# A nanobody on the helices of a DUF1858 protein

The surface covered by this nanobody was mostly helical, with exposed hydrophobic side chains lying beside a run of aspartates and glutamates. It belonged to the target, a DUF1858 domain-containing protein from Lachnospiraceae. Nothing was measured: every structure and outcome here was predicted by computation.

Target sequence: MADVTKDMKISDILALNELIAPFLMQNGMGCVSCAASQAESLEEACEAHGIDVDDLTEDLNDVLREYREIQEASQNA

Starting nanobody: QVQLQESGGGSVQAGGSLRLSCVASGSTSSIFRMDWYRQAPGKQRELVAGILVRIFLFYGDFVKGRFTISRDNAKNTVYLQMDSLKPEDTAVYYCAARTSVRHGPREEYWGHGTQVTVSS

This is the structural model for those sequences.
Amino acid sequence: MADVTKDMKISDILALNELIAPFLMQNGMGCVSCAASQAESLEEACEAHGIDVDDLTEDLNDVLREYREIQEASQNA
Amino acid sequence: QVQLQESGGGSVQAGGSLRLSCVASGSTSSIFRMDWYRQAPGKQRELVAGILVRIFLFYGDFVKGRFTISRDNAKNTVYLQMDSLKPEDTAVYYCAARTSVRHGPREEYWGHGTQVTVSS
Repeated sequence: MADVTKDMKISDILALNELIAPFLMQNGMGCVSCAASQAESLEEACEAHGIDVDDLTEDLNDVLREYREIQEASQNA
Repeated sequence: QVQLQESGGGSVQAGGSLRLSCVASGSTSSIFRMDWYRQAPGKQRELVAGILVRIFLFYGDFVKGRFTISRDNAKNTVYLQMDSLKPEDTAVYYCAARTSVRHGPREEYWGHGTQVTVSS
């Protein structure tokens, strides 16, 4: 199940997980707070930074899925 | 394809320290997660530590602050600093990497392992 879609606002995406802001910066989104304050969607922010939104969206969902798996493994003694 | 090579294993006395290294080569840009696992004879392989997307560090419950995972951003190298070693830490330590799924199925790669022996 995808948690992130390209039409979601950056601010909503950032609220999902603390890893997202630094991950977006790693992927070329130099001012994530600027995108959030402008109420940009992920697609709009990617377009402004020359980032392939479909690739980044898939990566974001992979990060969130891996994070959940790690947290479940820690709680599953 | 990704190749992983561990190093830094050896023998130490209880209370000692070792630093393990894992160097990744090949198609390393696809690596999404790197972990250390260990396996003692007769036991199942267990997670020691890992790093997700070069940002999120996590540890197995038994580590209790004794081990630290880190990454050299200039290299595709992950380290495991092991302090306050106990005889119970004796095992073969394996490096593992997971790749992204956007260009095919998610794949998991393993090194050959490095022996760590802690004597009392």

Numbering runs sequentially along each chain, without an antibody scheme. In the starting model, the binder's CDR2 loop laid L52, V53, I55, F56 and F58 across a patch that included target L19, P22, F23, V63, Y67 and I70. In CDR1, F32 rested on target D59, D62, V63 and E66, while R33 paired with target E66. In CDR3, R98 and R106 formed salt bridges with target E66 and E69, and R102 with target D55 and D59.

Each mutant was built from the parent sequence, meaning the best design up to that point.

## The three binding loops

Introducing V53T, I55L and S100N gave much looser predicted binding. Binder V53 had touched target F23 and V63, I55 had lain against target P22, F23 and Q26, and S100 had only grazed target D62. The mutant could not be placed reliably, so its contacts offered no explanation, although threonine may have put a hydroxyl where a nonpolar group was preferred.

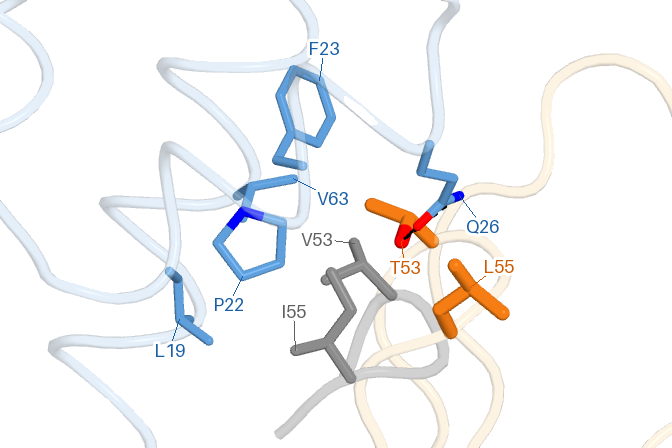
Swaps I55L and V53T near target P22, F23, Q26 and V63, with old side chains gray, new ones orange and target residues blue. Each close-up shows one of several predicted models, with close polar atoms joined by dashes; the text counts only contacts that most of the models share.

The mutant carrying F32Y, I55D, F58L and R106I was predicted to bind the target worse. It altered the ring beside target V63, put an acid where isoleucine had met target P22 and F23, shrank the side chain on target I70, and removed a partner of target E66 and E69. No dependable complex emerged, and no single swap could be blamed.

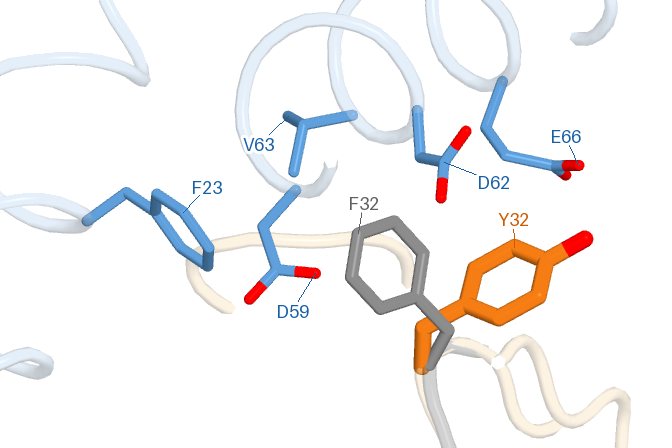
F32Y laid onto the earlier design's pose, near target D59, D62, V63 and E66.

The combination of F32L, V53I, V101R and R102H was likely an improvement. Binder L32 still touched target D62 and V63, and I53 kept valine's contacts with target F23 and V63 and its backbone hydrogen bond to target Q26. R101 gained a backbone hydrogen bond to target D62, which valine had scarcely reached. H102 gave up the salt bridges but hydrogen-bonded to target D59, as binder S100 now did too. The new hydrogen bonds may have helped, but the credit belonged to the set, and all four swaps entered the parent sequence.

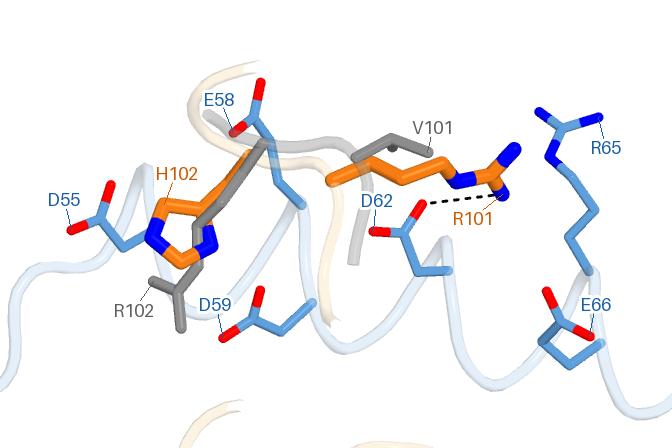
R102H and V101R beside target D55, E58, D59, D62 and R65.

## CDR2 and the neighbouring loops

Engineered into the parent sequence, I55K loosened modelled binding. Isoleucine had rested on target P22, whereas lysine leaned on target L19. Both partners were nonpolar and could not balance a charge, which probably made lysine the poorer fit.

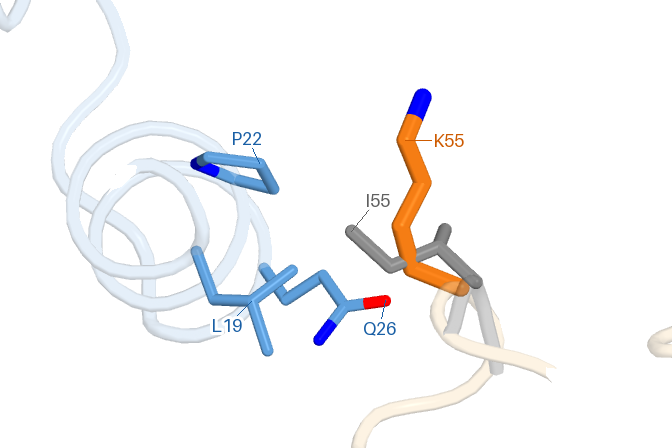
I55K with target L19, P22 and Q26.

Next to the parent sequence, the mutant with I53F, F58Y, S100L and R101K was expected to bind worse. F53 reached target P22 but lost target V63 and the backbone hydrogen bond to target Q26, suggesting that the ring was too bulky to sit as isoleucine had. Binder L100 and K101 lost the hydrogen bonds to target D59 and D62, respectively, while Y58 stayed on target I70. Any of these losses could have contributed.

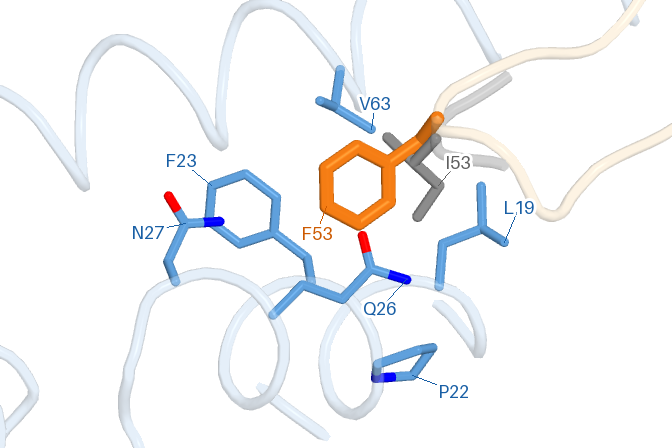
I53F among target P22, F23, Q26 and V63.

Within the binder, R33S, I55L, F56L and R98E together sharply decreased predicted affinity. Both arginines had paired with target E66, and R98 with target E69 as well. Binder I55 had touched target P22, and F56 had covered target L19, Y67 and I70. The mutant's placement was uncertain, but removing one positive charge and reversing another beside glutamates was a plausible cause.

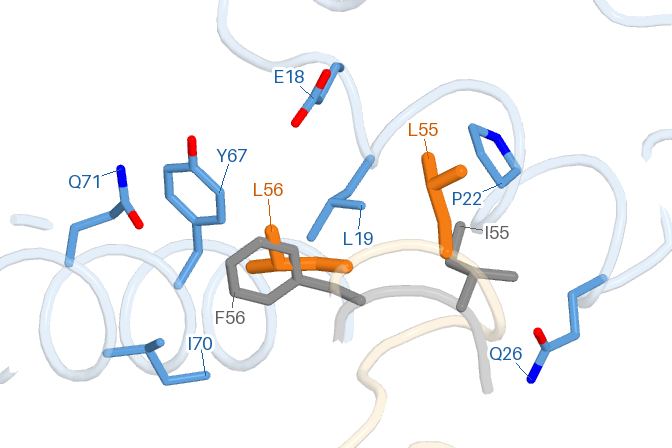
F56L and I55L near target L19, P22, Y67 and I70.

## CDR3 along the acidic helix

Introducing S100Y alone gave tighter predicted binding. Serine had offered a hydrogen bond to target D59, whereas tyrosine spread across target F23, D59, D62 and V63. Binder L32 also gained contact with target E66. The ring apparently filled space where the hydrophobic patch met the acidic stretch, burying surface that serine could not reach. Y100 joined the parent sequence.

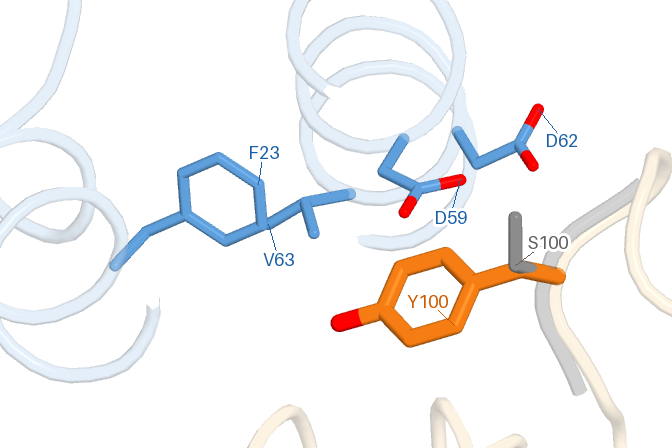
S100Y with target F23, D59, D62 and V63.

The mutant with L32F, F58Y and Y100S was computed to bind the target much worse. Binder positions 32 and 58 kept their partners. Serine, however, traded the ring's broad contact for a hydrogen bond to target D59, and binder R101 lost its hold on target D62. Given the preceding single swap, the missing ring was the likeliest cause.

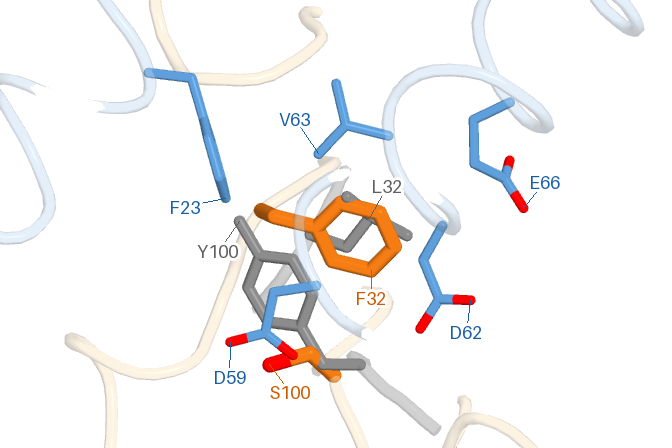
L32F and Y100S near target F23, D59, D62, V63 and E66.

Taken together, M34V, H102R and H103Y were likely a step forward. Histidine at binder position 102 had touched target D55 and E58 and hydrogen-bonded to target D59; arginine restored salt bridges to both aspartates. Y103 lost histidine's hydrogen bond to target D59, and binder position 34 made no lasting contact in either form. Arginine's reach and dependable positive charge offered a reasonable explanation, though that swap was not isolated. All three were carried forward.

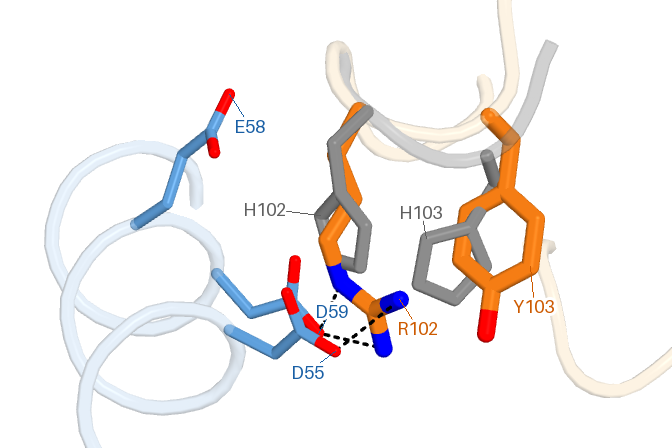
H102R and H103Y beside target D55, E58 and D59.

Built into this new parent sequence, I53V, F58Y, Y100S and R102S greatly loosened predicted binding. V53 and Y58 kept the existing partners. Each serine hydrogen-bonded to target D59, but the ring's contact with target F23 and V63 and the salt bridges to target D55 and D59 were gone. Small polar groups seemed a poor substitute for buried surface and paired charges.

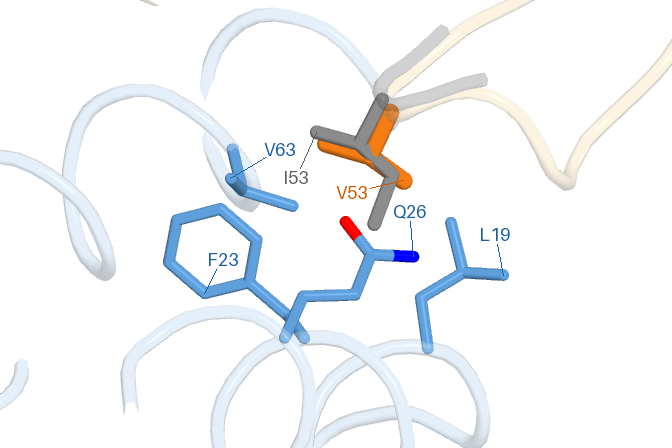
I53V with target L19, F23, Q26 and V63.

Compared with the parent sequence, the mutant with R54G, F56Y, Y100S and R101V bound far worse in the model. Binder position 54 stayed off the target, and Y56 kept target L19 and Y67 while adding a hydrogen bond to target Q71. The damage probably lay in CDR3, where the ring was again missing and V101 touched target E58 in place of arginine's backbone hydrogen bond and salt bridge to target D62.

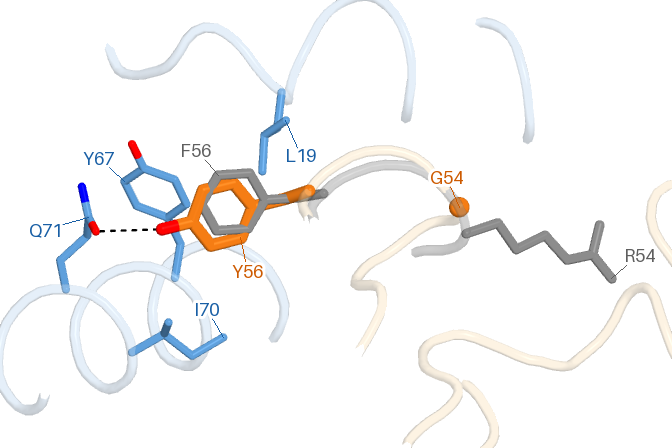
F56Y and R54G, with target L19, Y67, I70 and Q71.

## The arginines in and around the interface

Within the binder, R54N left predicted affinity about the same. Neither arginine nor asparagine made steady contact with the target, so this charge apparently had little to contribute, even near an acidic surface. The parent sequence kept R54.

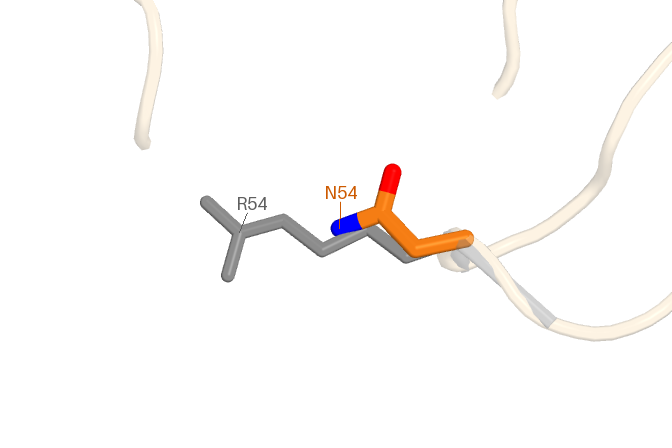
R54N, with no target residue close enough to be drawn.

Introducing R33N, R98K and R102K gave looser computed binding. N33 hydrogen-bonded to target E66 but lost arginine's salt bridges to target E66 and E69 and its contact with target I70. Binder D35 now also lay near target E66, a possible repulsion. K98 preserved its salt bridges, whereas K102 held target D59 but not D55. Thinner charge pairing at binder positions 33 and 102 may therefore have caused the decline.

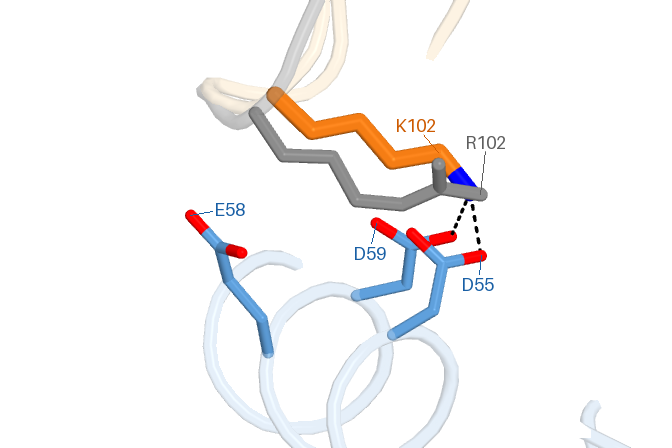
R102K beside target D55, E58 and D59.

## The hydrophobic patch and its borders

The set of R54G, F56Y, L57E and Y100F was likely a wash. F100 covered target F23, D59, D62 and V63 as tyrosine had, and binder positions 54 and 57 stayed out of steady contact. Y56 again reached target Q71, while R101 lost its salt bridge to target D62. The result suggested that the ring at binder position 100 mattered more than its hydroxyl, and that R54G and F56Y had not driven the earlier large loss. None of these swaps was kept.

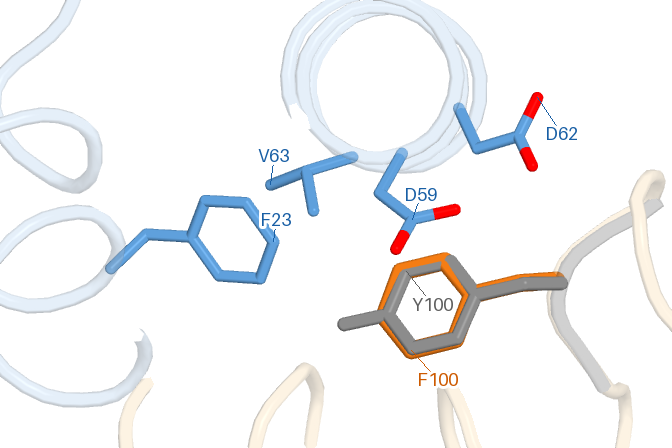
Y100F with target F23, D59, D62 and V63.

Placed in the parent sequence, F56G greatly loosened modelled binding. Phenylalanine had lain against target L19 and Y67, and glycine made no stable contact. The rest of the loop shifted: binder I53 lost target F23, V63 and Q26, and new contacts from binder R54, I55 and L57 evidently did not compensate. The ring thus seemed both to cover hydrophobic surface and to hold CDR2 in position.

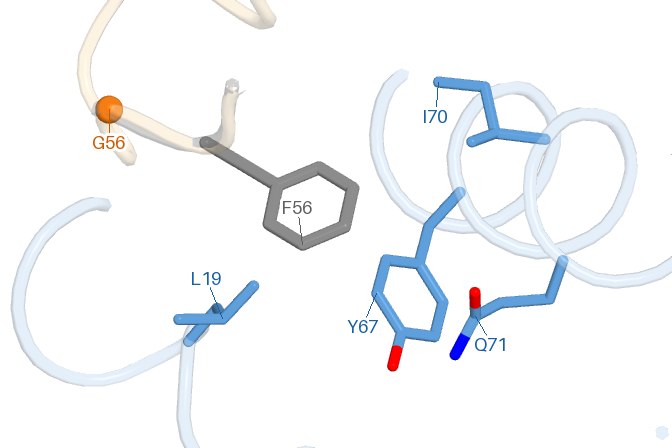
F56G near target L19, Y67, I70 and Q71.

Next to the parent sequence, the mutant with R33N, R98V, Y100W and R101K was predicted to bind far worse. N33 and V98 only brushed target E66, where the arginines had paired with target E66 and E69, although binder R106 took up salt bridges to both. K101 kept the backbone hydrogen bond to target D62 but lost the salt bridge. W100 retained tyrosine's partners, so the lost arginines were the stronger suspects and tryptophan's own effect remained unknown.

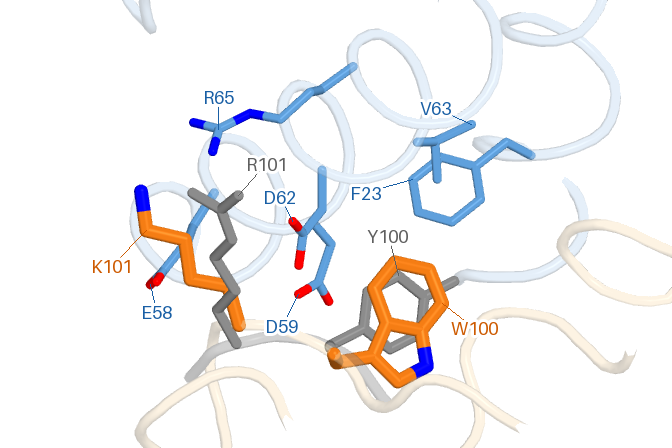
Y100W and R101K near target F23, D59, D62, V63 and R65.

On its own, the binder's I55L swap did not appreciably alter expected affinity. Isoleucine had touched target L19 and P22, and leucine kept only the latter; binder R101 also lost its salt bridge to target D62. Neither contact appeared essential, and I55L now seemed an unlikely cause of the losses in earlier mutants that carried it. The parent sequence retained I55.

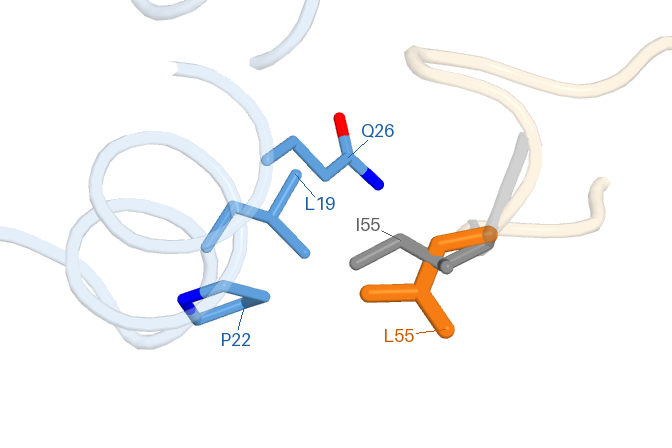
I55L with target L19, P22 and Q26.

The L52Y mutant was predicted to bind the target much worse. Leucine had nestled against target E66, Y67 and I70, but with tyrosine there was no trustworthy complex to inspect. One possibility was that this site had no room for a longer, rigid ring with a polar tip.

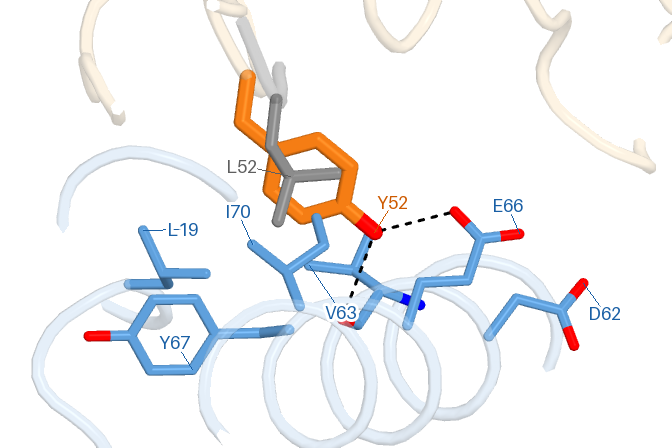
L52Y among target V63, E66, Y67 and I70.

## The whole interface

The best design was the parent sequence established by M34V, H102R and H103Y. It differed from the start by F32L, M34V, V53I, S100Y, V101R and H103Y, with position 102 back at arginine. Its interface was modelled with confidence, and its predicted binding was far better than that of the starting nanobody.

Final nanobody: QVQLQESGGGSVQAGGSLRLSCVASGSTSSILRVDWYRQAPGKQRELVAGILIRIFLFYGDFVKGRFTISRDNAKNTVYLQMDSLKPEDTAVYYCAARTYRRYGPREEYWGHGTQVTVSS

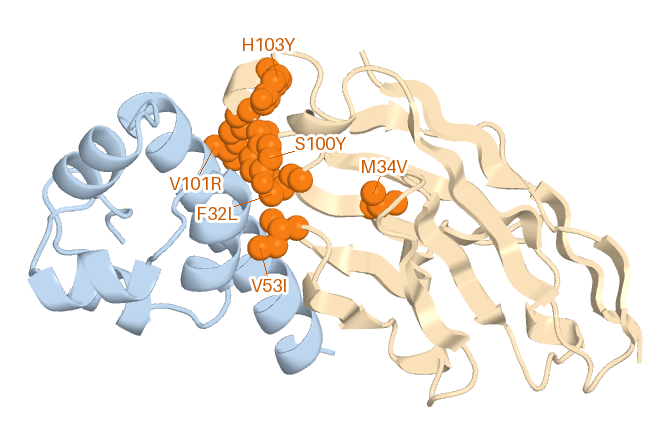
The final complex, with the target pale blue, the binder pale orange and side chains that differ from the start as orange spheres.

The predictions favored a binder that covered the hydrophobic patch and met the neighbouring acids with arginines. Single swaps gave the firmest evidence: an aromatic ring at binder position 100 over target F23, D59, D62 and V63, another at binder position 56 against target L19 and Y67, and leucine at binder position 52 against target E66, Y67 and I70. Binder position 55 suited isoleucine or leucine beside target P22.

Combined swaps supported, less directly, a branched aliphatic residue at binder position 53, R33 and R98 facing target E66 and E69, R101 at target D62, and R102 at target D55 and D59. Binder L32 and F58 completed the nonpolar cover, though neither position was changed alone. Within the binder, the predictions argued against serine at 100, glycine at 56, tyrosine at 52 and a charge at 55, and more tentatively against a ring at 53 or the loss of the arginines paired with the acidic helix.